# A minibinder against a Nocardioides ABM domain protein

The target is an ABM domain-containing protein from Nocardioides.

Target sequence: MYQSAGGTVDDQAHDRTDDGDNDDTVATDASGVLYARTWRLQVDAAPDREAIDMMLDLLLPEVAALPGYRGATMLMDRGSHELCATVYWASLEELEASRTRETNAATGAFVIAAGNRMVTGVHDVVFNVPAPAMANRSLGRD

Starting binder: GFDVEATLREIADLSERSKRQVIQLGEMIEAFPGVSPAEKARRQRKLVGFFKRRHAREQRRARAA

Structure prediction before any mutation:
């Protein structure tokens, strides 16, 4: 495995070798590159608070403990009550390695929510723009 | 161990579909790697308690209908 090597900018333009111009340019820092698996659950009625707490307390921690986990959301459509759970991962490899635990958690949520249909998908995250950090932007000028 | 199926048998008028769903979820909890047997049992008790309370609410609603 290579390391970030900020001092090796001398060897220019050797695409056939270990990223000729500098390995830093191909870093896959998690800040802008994410992958996601979604679970859409059709339900007849909105889950109540107790059901939501069960999902959070019993199911999510088993997924969140896996390498590469980068967060989760659950949305409910205000009109249809469809639930959409999304779990974010730092790499496709970690997303694929998590498949069994994600599937178990989603099946649990389906039962807890009294769902009638569930659909899953795998996605590249085209962009994910977090709220701006307050620190250190001015330091770049001075 | 916590015996999910035996506990569910004690709940009056719980449908076979509901029993099967809760048993399946209990088996999923049992299968999670790296979780102690005591913690698995605790989660299974919490799960069954949730379904018992939901069932009781459904029974009250059905009598009022």
């Amino acid at each position: 495995m290579y390391q970030s090597a900020g001092g090796t900018v001398d060897d220019q333009a050797h695409d056939r070798t270990d990223d000729g111009d500098n390995d830093d340019t191909v870093a896959t820092d998690a800040s802008g590159v994410l992958y996601a698996r979604t679970w859409r659950l059709q339900v007849d009625a909105a889950p109540d608070r107790e059901a939501i707490d069960m999902m959070l307390d019993l199911l999510l921690p088993e997924v969140a403990a896996l390498p590469g986990y980068r967060g989760a959301t659950m949305l409910m459509d205000r009109g249809s009550h469809e639930l959409c759970a999304t779990v974010y991962w730092a790499s496709l490899e970690e997303l694929e390695a998590s498949r069994t635990r994600e599937t178990n958690a989603a099946t649990g949520a389906f039962v807890i929510a009294a769902g009638n249909r569930m659909v899953t998908g795998v996605h590249d995250v085209v962009f994910n723009v977090p709220a701006p950090a307050m620190a250190n932007r001015s330091l770049g000028r001075d | 161990g916590f015996d999910v199926e035996a506990t569910l048998r004690e709940i009056a008028d719980l449908s076979e579909r509901s029993k099967r769903q809760v048993i399946q979820l209990g088996e999923m909890i049992e299968a999670f790697p790296g979780v102690s047997p005591a913690e698995k049992a605790r989660r299974q008790r919490k799960l069954v308690g949730f379904f018992k309370r939901r069932h009781a609410r459904e029974q009250r609603r059905a009598r009022a209908a």

Nothing here rests on a binding experiment: every structure and every effect is a prediction.

## The binder's aromatic side chains

F32Y+F50L changes a loop residue lying against target N104 and a helix 3 ring resting on target E50, A51, M54 and I112. The variant is predicted to bind worse than the starting design. It has no reliable docked position, perhaps because leucine cannot cover the same surface as the ring.

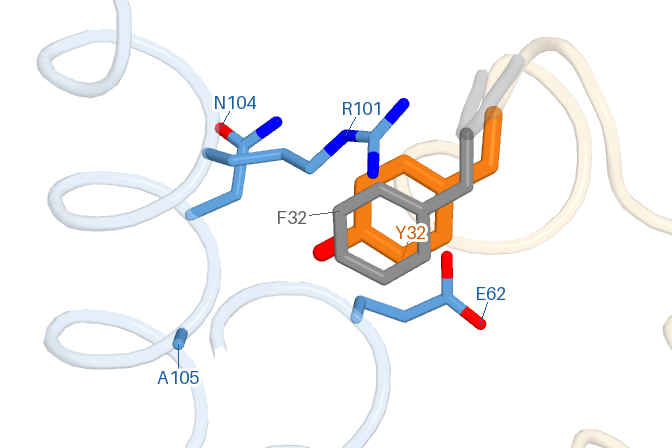
F32Y near target E62, R101, N104 and A105, overlaid on the earlier pose, with the old side chain gray, the new one orange and target residues blue. In every panel, a dashed line is a polar contact in that particular model; the text follows the consensus of the predictions, so the two can differ.

In F2I+F51A, the binder's F2 has no lasting target contact, and its F51 grazes target I112. Predicted binding is worse. Again the docking is uncertain, so the contacts offer no explanation; either ring might support the binder's own fold.

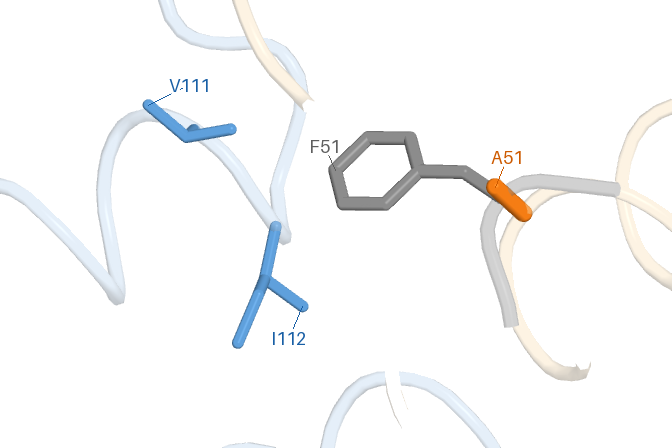
F51A beside target V111 and I112.

## Helix 2 and the basic face of helix 3

L25V+R43K shortens a helix 2 residue touching target V111 and replaces a helix 3 arginine paired with target E62. This variant is predicted to bind better and becomes the incumbent, the design that further edits build on. The binder shifts: V25 still meets V111, while K43 keeps the salt bridge and adds a hydrogen bond to the target's D57 backbone. The smaller side chains may allow a closer fit, though their contributions cannot be separated.

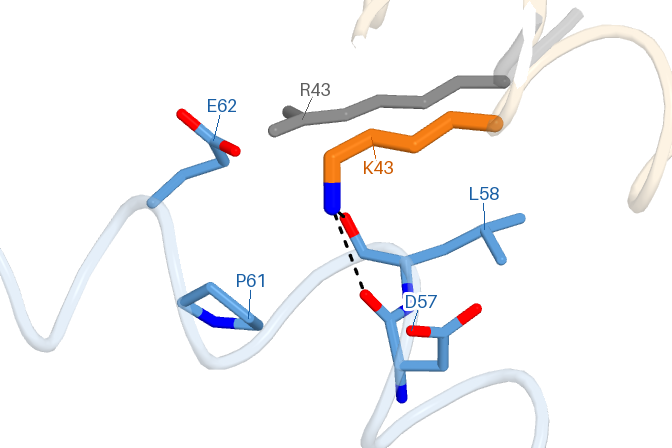
R43K with target D57, L58, P61 and E62.

Q24E+F32V alters a helix 2 glutamine brushing target T107 and V111, and the loop ring, which now lies against target E62. The pair is predicted to be harmful. E24 loses touch and V32 only skims target E62 and R101. Valine probably lacks the reach, and a new contact between binder F51 and target V111 does not compensate.

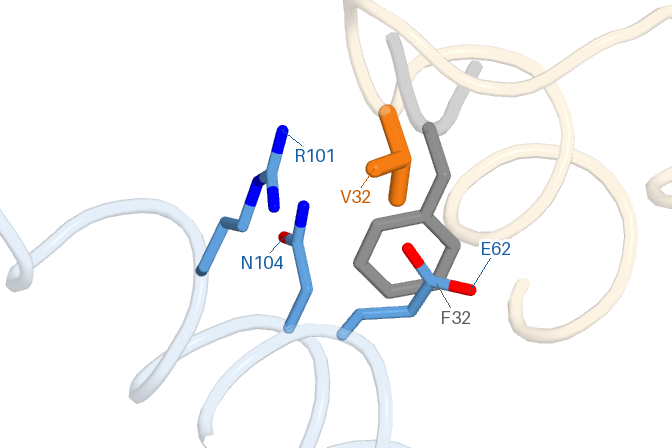
F32V near target E62, R101 and N104.

Next, K46R+R54Y exchanges helix 3 residues that form a salt bridge with target D57 and lightly touch target I112, respectively. The variant is predicted to bind worse. R46 keeps the bridge and also leans on target M54, whereas Y54 holds no contact, making binder position 54 the likelier source of the loss.

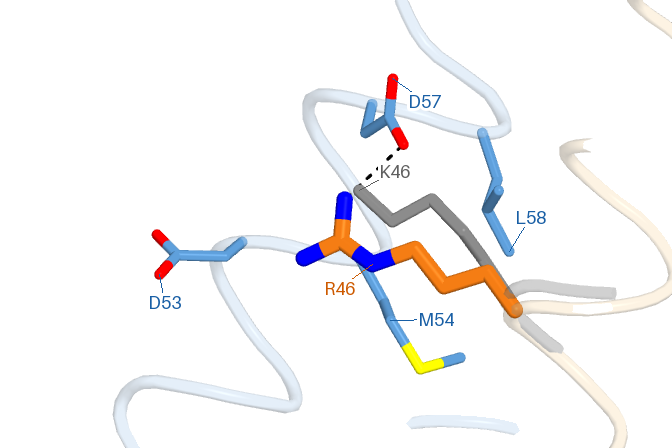
K46R with target D53, M54, D57 and L58.

F50M+R53E replaces the ring on the target's A51/M54 patch and reverses a charge paired with target E50. Predicted binding is far worse. The binder moves, M50 settles on target D53 and M54, and E53 is left without a partner. Losing the broad ring and bringing an acid near an acid could both contribute.

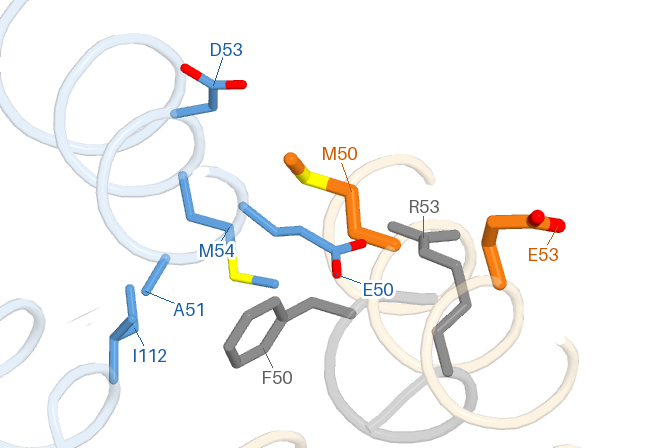
F50M+R53E among target E50, A51, D53, M54 and I112.

With I29V+F32K, the edits fall on a helix 2 residue touching target L58 and the ring against target E62. Together they are predicted to be very harmful. Both contacts persist, so the size of the loss is not readily explained. K32 forms no salt bridge with E62, which suggests that a flexible cation is a poor substitute for a ring here.

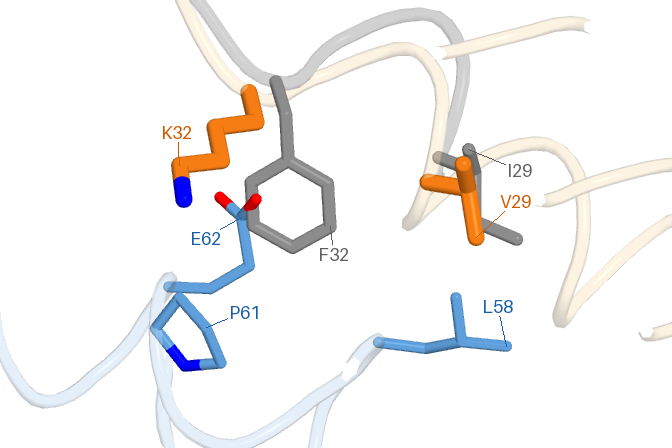
I29V+F32K near target L58, P61 and E62, with the old binder overlaid on the new pose.

## Positions 32 and 50 and the helix 2 face

F32Y+F50Y adds a hydroxyl to each of two rings, one against target E62, the other on target E50, A51, M54 and I112. The variant is predicted to bind better, and both tyrosines pass into the incumbent. Y32 retains its contact and hydrogen-bonds to the target's L58 backbone. Y50 keeps all but I112, and binder F51 gains target V111. Tyrosine plausibly works by preserving the flat surface while offering a polar tip. The earlier loss with F32Y may therefore reflect its partner F50L or the different starting pose.

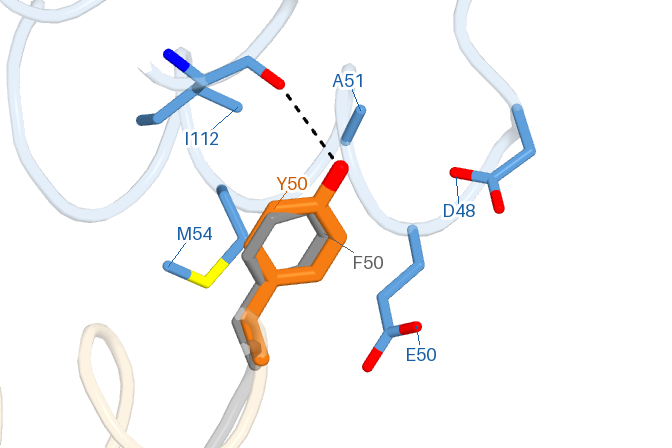
F50Y with target D48, E50, A51, M54 and I112.

I29Q+Y50A changes an isoleucine that now has no stable target contact and the tyrosine covering target E50, A51 and M54. This variant is predicted to bind far worse. No dependable pose emerges. Alanine would leave that patch bare, though a polar residue at binder position 29 might also disturb the fold.

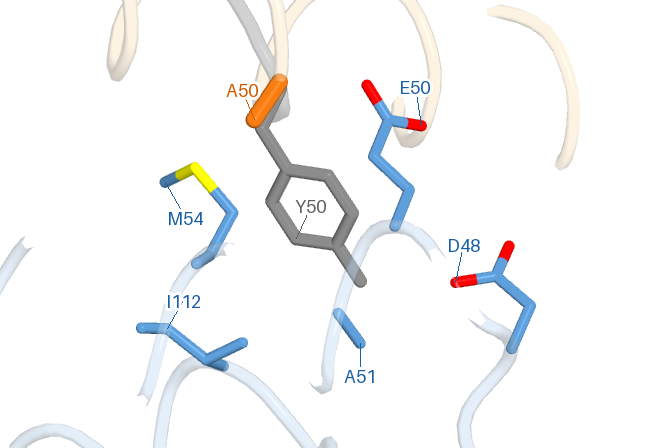
Y50A near target D48, E50, A51, M54 and I112, overlaid on the earlier pose.

S15P+S18R replaces serines in the loop before helix 2 and in the helix itself, neither in regular contact with the target. The edits are predicted to be helpful and are carried forward. P15 stays clear, R18 just reaches target A114, and binder V25 loses a contact with target G108. This hardly explains the gain; proline may stiffen the loop, or arginine may suit the target's overall negative charge.

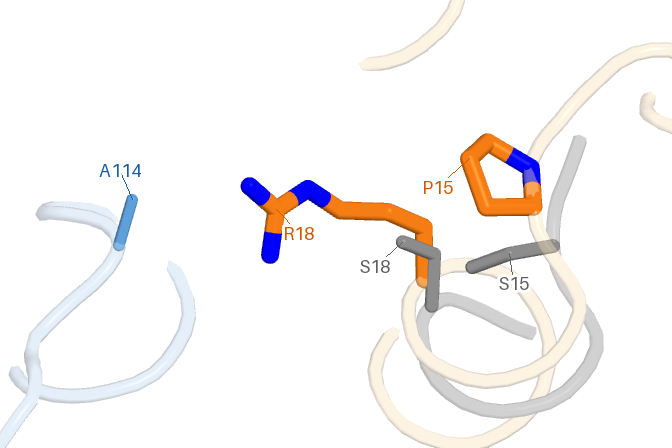
S15P+S18R with target A114.

In V25D+Y32W, the old valine sits on target V111, and the tyrosine bonds to the target's L58 backbone. The prediction is for far worse binding. The variant has no trustworthy pose. Burying aspartate against valine is probably costly, and tryptophan may be too bulky to reproduce the tyrosine's hydrogen bond.

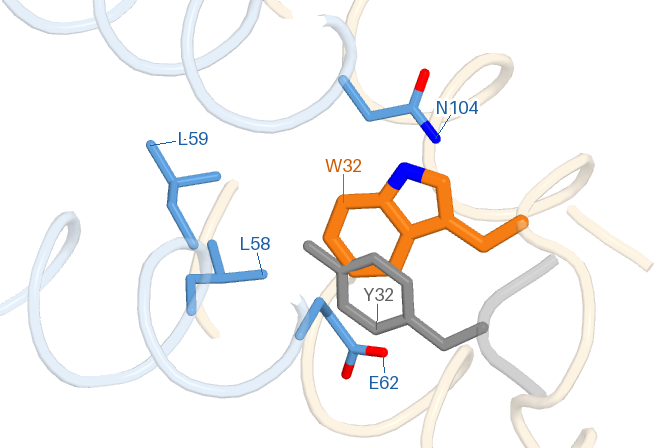
Y32W near target L58, L59, E62 and N104.

Y50M+R54Q replaces the ring on target M54 and an arginine now hydrogen-bonded to the target's I112 backbone. It is predicted to be strongly harmful. M50 again moves to target D53 and M54, while Q54 turns to target D48 and E50. In the shifted pose, binder Y32 loses its hydrogen bond and binder R42 its bridge to target D57. Both methionine variants shift similarly, suggesting that the ring helps position the whole binder.

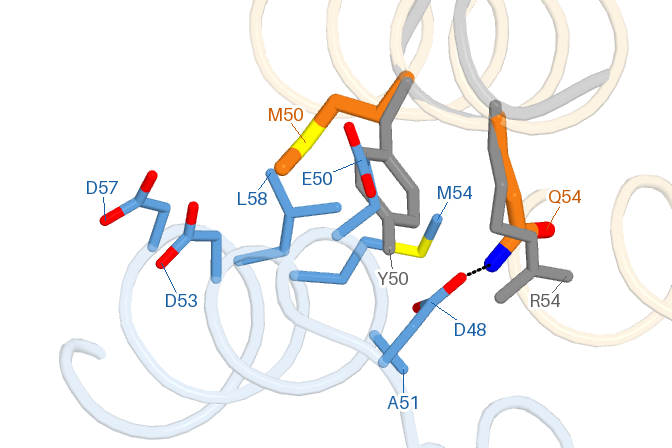
Y50M+R54Q with target D48, E50, A51, D53, M54, D57 and L58, the old binder overlaid on the new pose.

## Around the target's acidic residues

K43R+Y50F restores two starting residues. The outgoing lysine engages both the backbone and carboxylate of target D57 and touches target L58; the tyrosine covers target E50, A51 and M54. The variant is predicted to bind far worse. R43 leaves D57 for the target's L58 backbone and E62. F50 regains target I112, while binder R54 loses its hydrogen bond there. Despite new salt bridges elsewhere, the incumbent's arrangement seems to fit better, though neither edit is isolated.

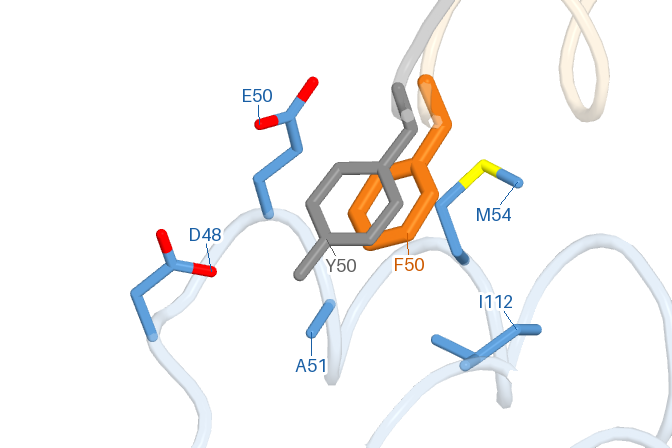
Y50F with target D48, E50, A51, M54 and I112.

R17A+K43L removes a helix 2 arginine grazing target G115 and the lysine holding target D57. Predicted binding becomes much worse. A17 makes no contact, L43 keeps only target L58, and binder R42 also lets go of D57. Leucine can imitate lysine's hydrocarbon stem but not its charged tip, which probably matters here.

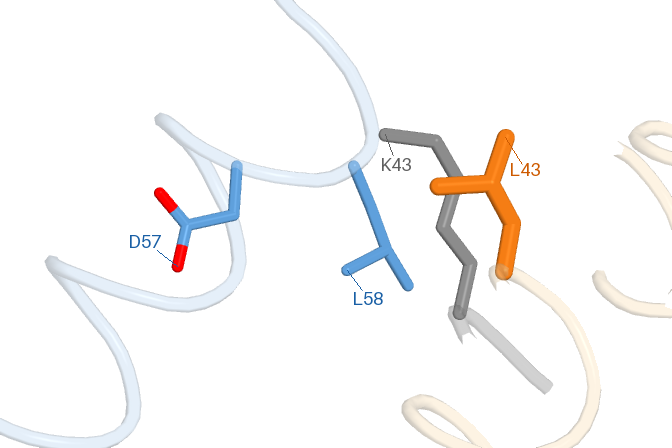
K43L beside target D57 and L58.

Q21M+R53I changes a helix 2 glutamine against target V111 and the arginine paired with target E50. These edits are predicted to be very harmful. M21 stays on V111, but I53 touches nothing steadily and binder K43 loses its D57 salt bridge. Binder R57 picks up E50, apparently without making up for the lost pairings.

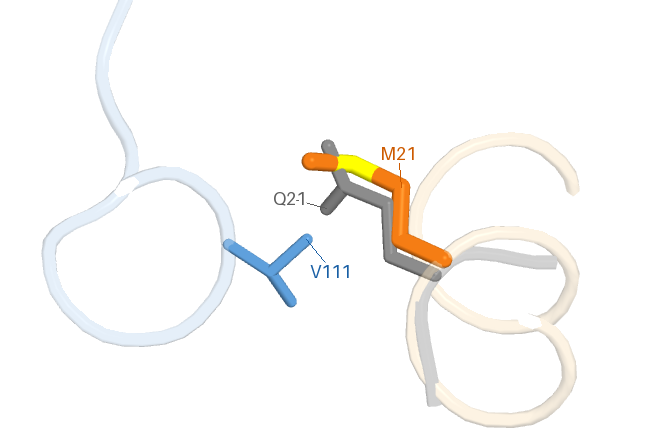
Q21M against target V111.

R17F+K46R edits the arginine near target G115 and the lysine that touches target M54 and pairs with target D57. The combination is predicted to be harmless but no improvement, so the incumbent stays. F17 holds no contact, while R46 preserves both interactions. Either cation seems acceptable at 46, and R17 looks dispensable, pointing to R54Y and K43L as the likelier costs in the earlier pairs.

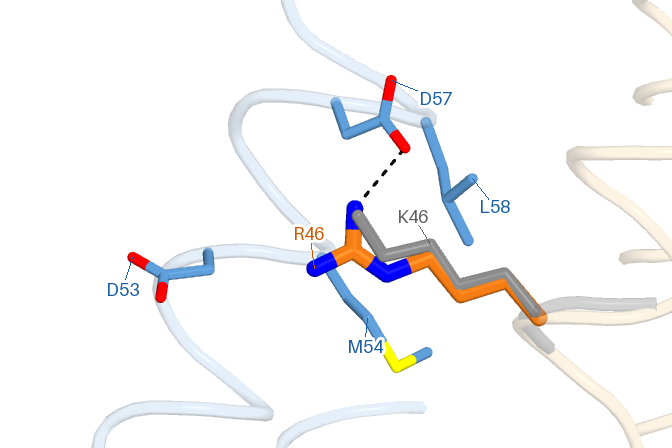
R46 in place of the binder's K46, with target D53, M54, D57 and L58.

P33Y+R42H replaces a loop proline skimming target E62 and R101, and a helix 3 arginine paired with target D57. The variant is predicted to bind far worse. Y33 hydrogen-bonds to E62 through its own backbone, but H42 disengages, binder K43 loses its salt bridge, and binder K46 leaves target M54. Histidine, shorter and mostly neutral, probably weakens the grip around D57; the loop may also miss proline's rigidity.

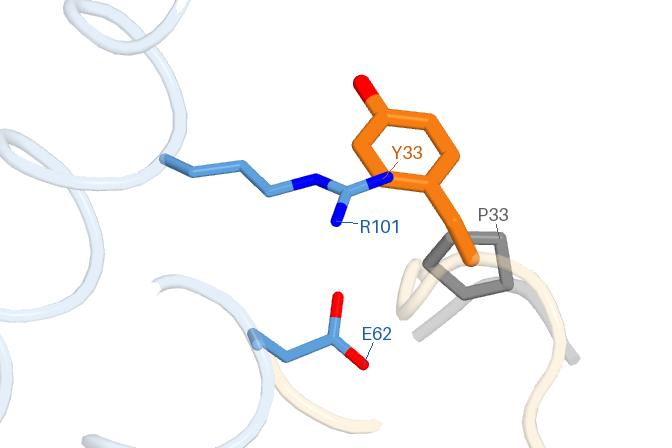
P33Y near target E62 and R101.

## What the target wants from a binder

The best design carries S15P+S18R+L25V+F32Y+R43K+F50Y. It is predicted to bind far better than the start, with a well-defined modelled interface.

Final binder: GFDVEATLREIADLPERRKRQVIQVGEMIEAYPGVSPAEKARKQRKLVGYFKRRHAREQRRARAA

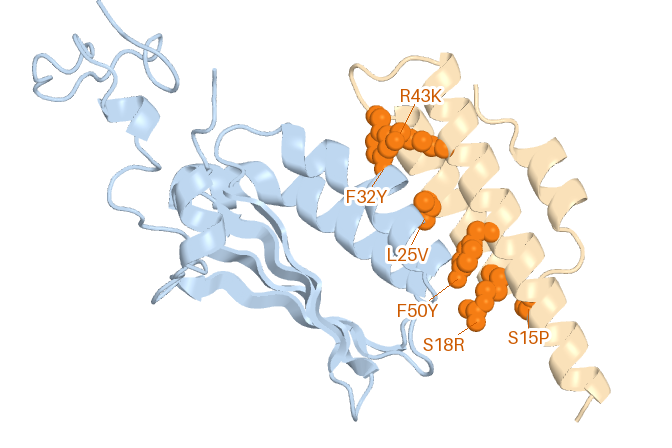
The final complex, with the target pale blue, the binder pale orange and side chains that differ from the start as orange spheres.

The predictions favor a binder that covers hydrophobic patches and meets the surrounding acids with long, positive side chains. Binder position 50 needs an aromatic ring over target A51 and M54, and position 32 suits tyrosine, which reaches the target's L58 backbone. Binder Q21, V25 and F51 cover target V111, with M28 on target N104 and L47 on target L58.

Binder R42, K43 and K46 gather around target D57, offsetting the nearby like charge of binder E39. Lysine appears preferable at 43, while 46 also tolerates arginine. Further along, binder R53 pairs with target E50, R57 pairs with target D48, and R54 bonds to the target's I112 backbone. Binder P15 and R18 belong to a favored pair despite little direct contact.

The predictions argue against nonaromatic residues at binder positions 32 and 50, tryptophan at 32, an acid at 25, and loss of positive charge at 42, 43, 53 or 54. Since every edit came with a partner, these preferences for individual positions remain inferences.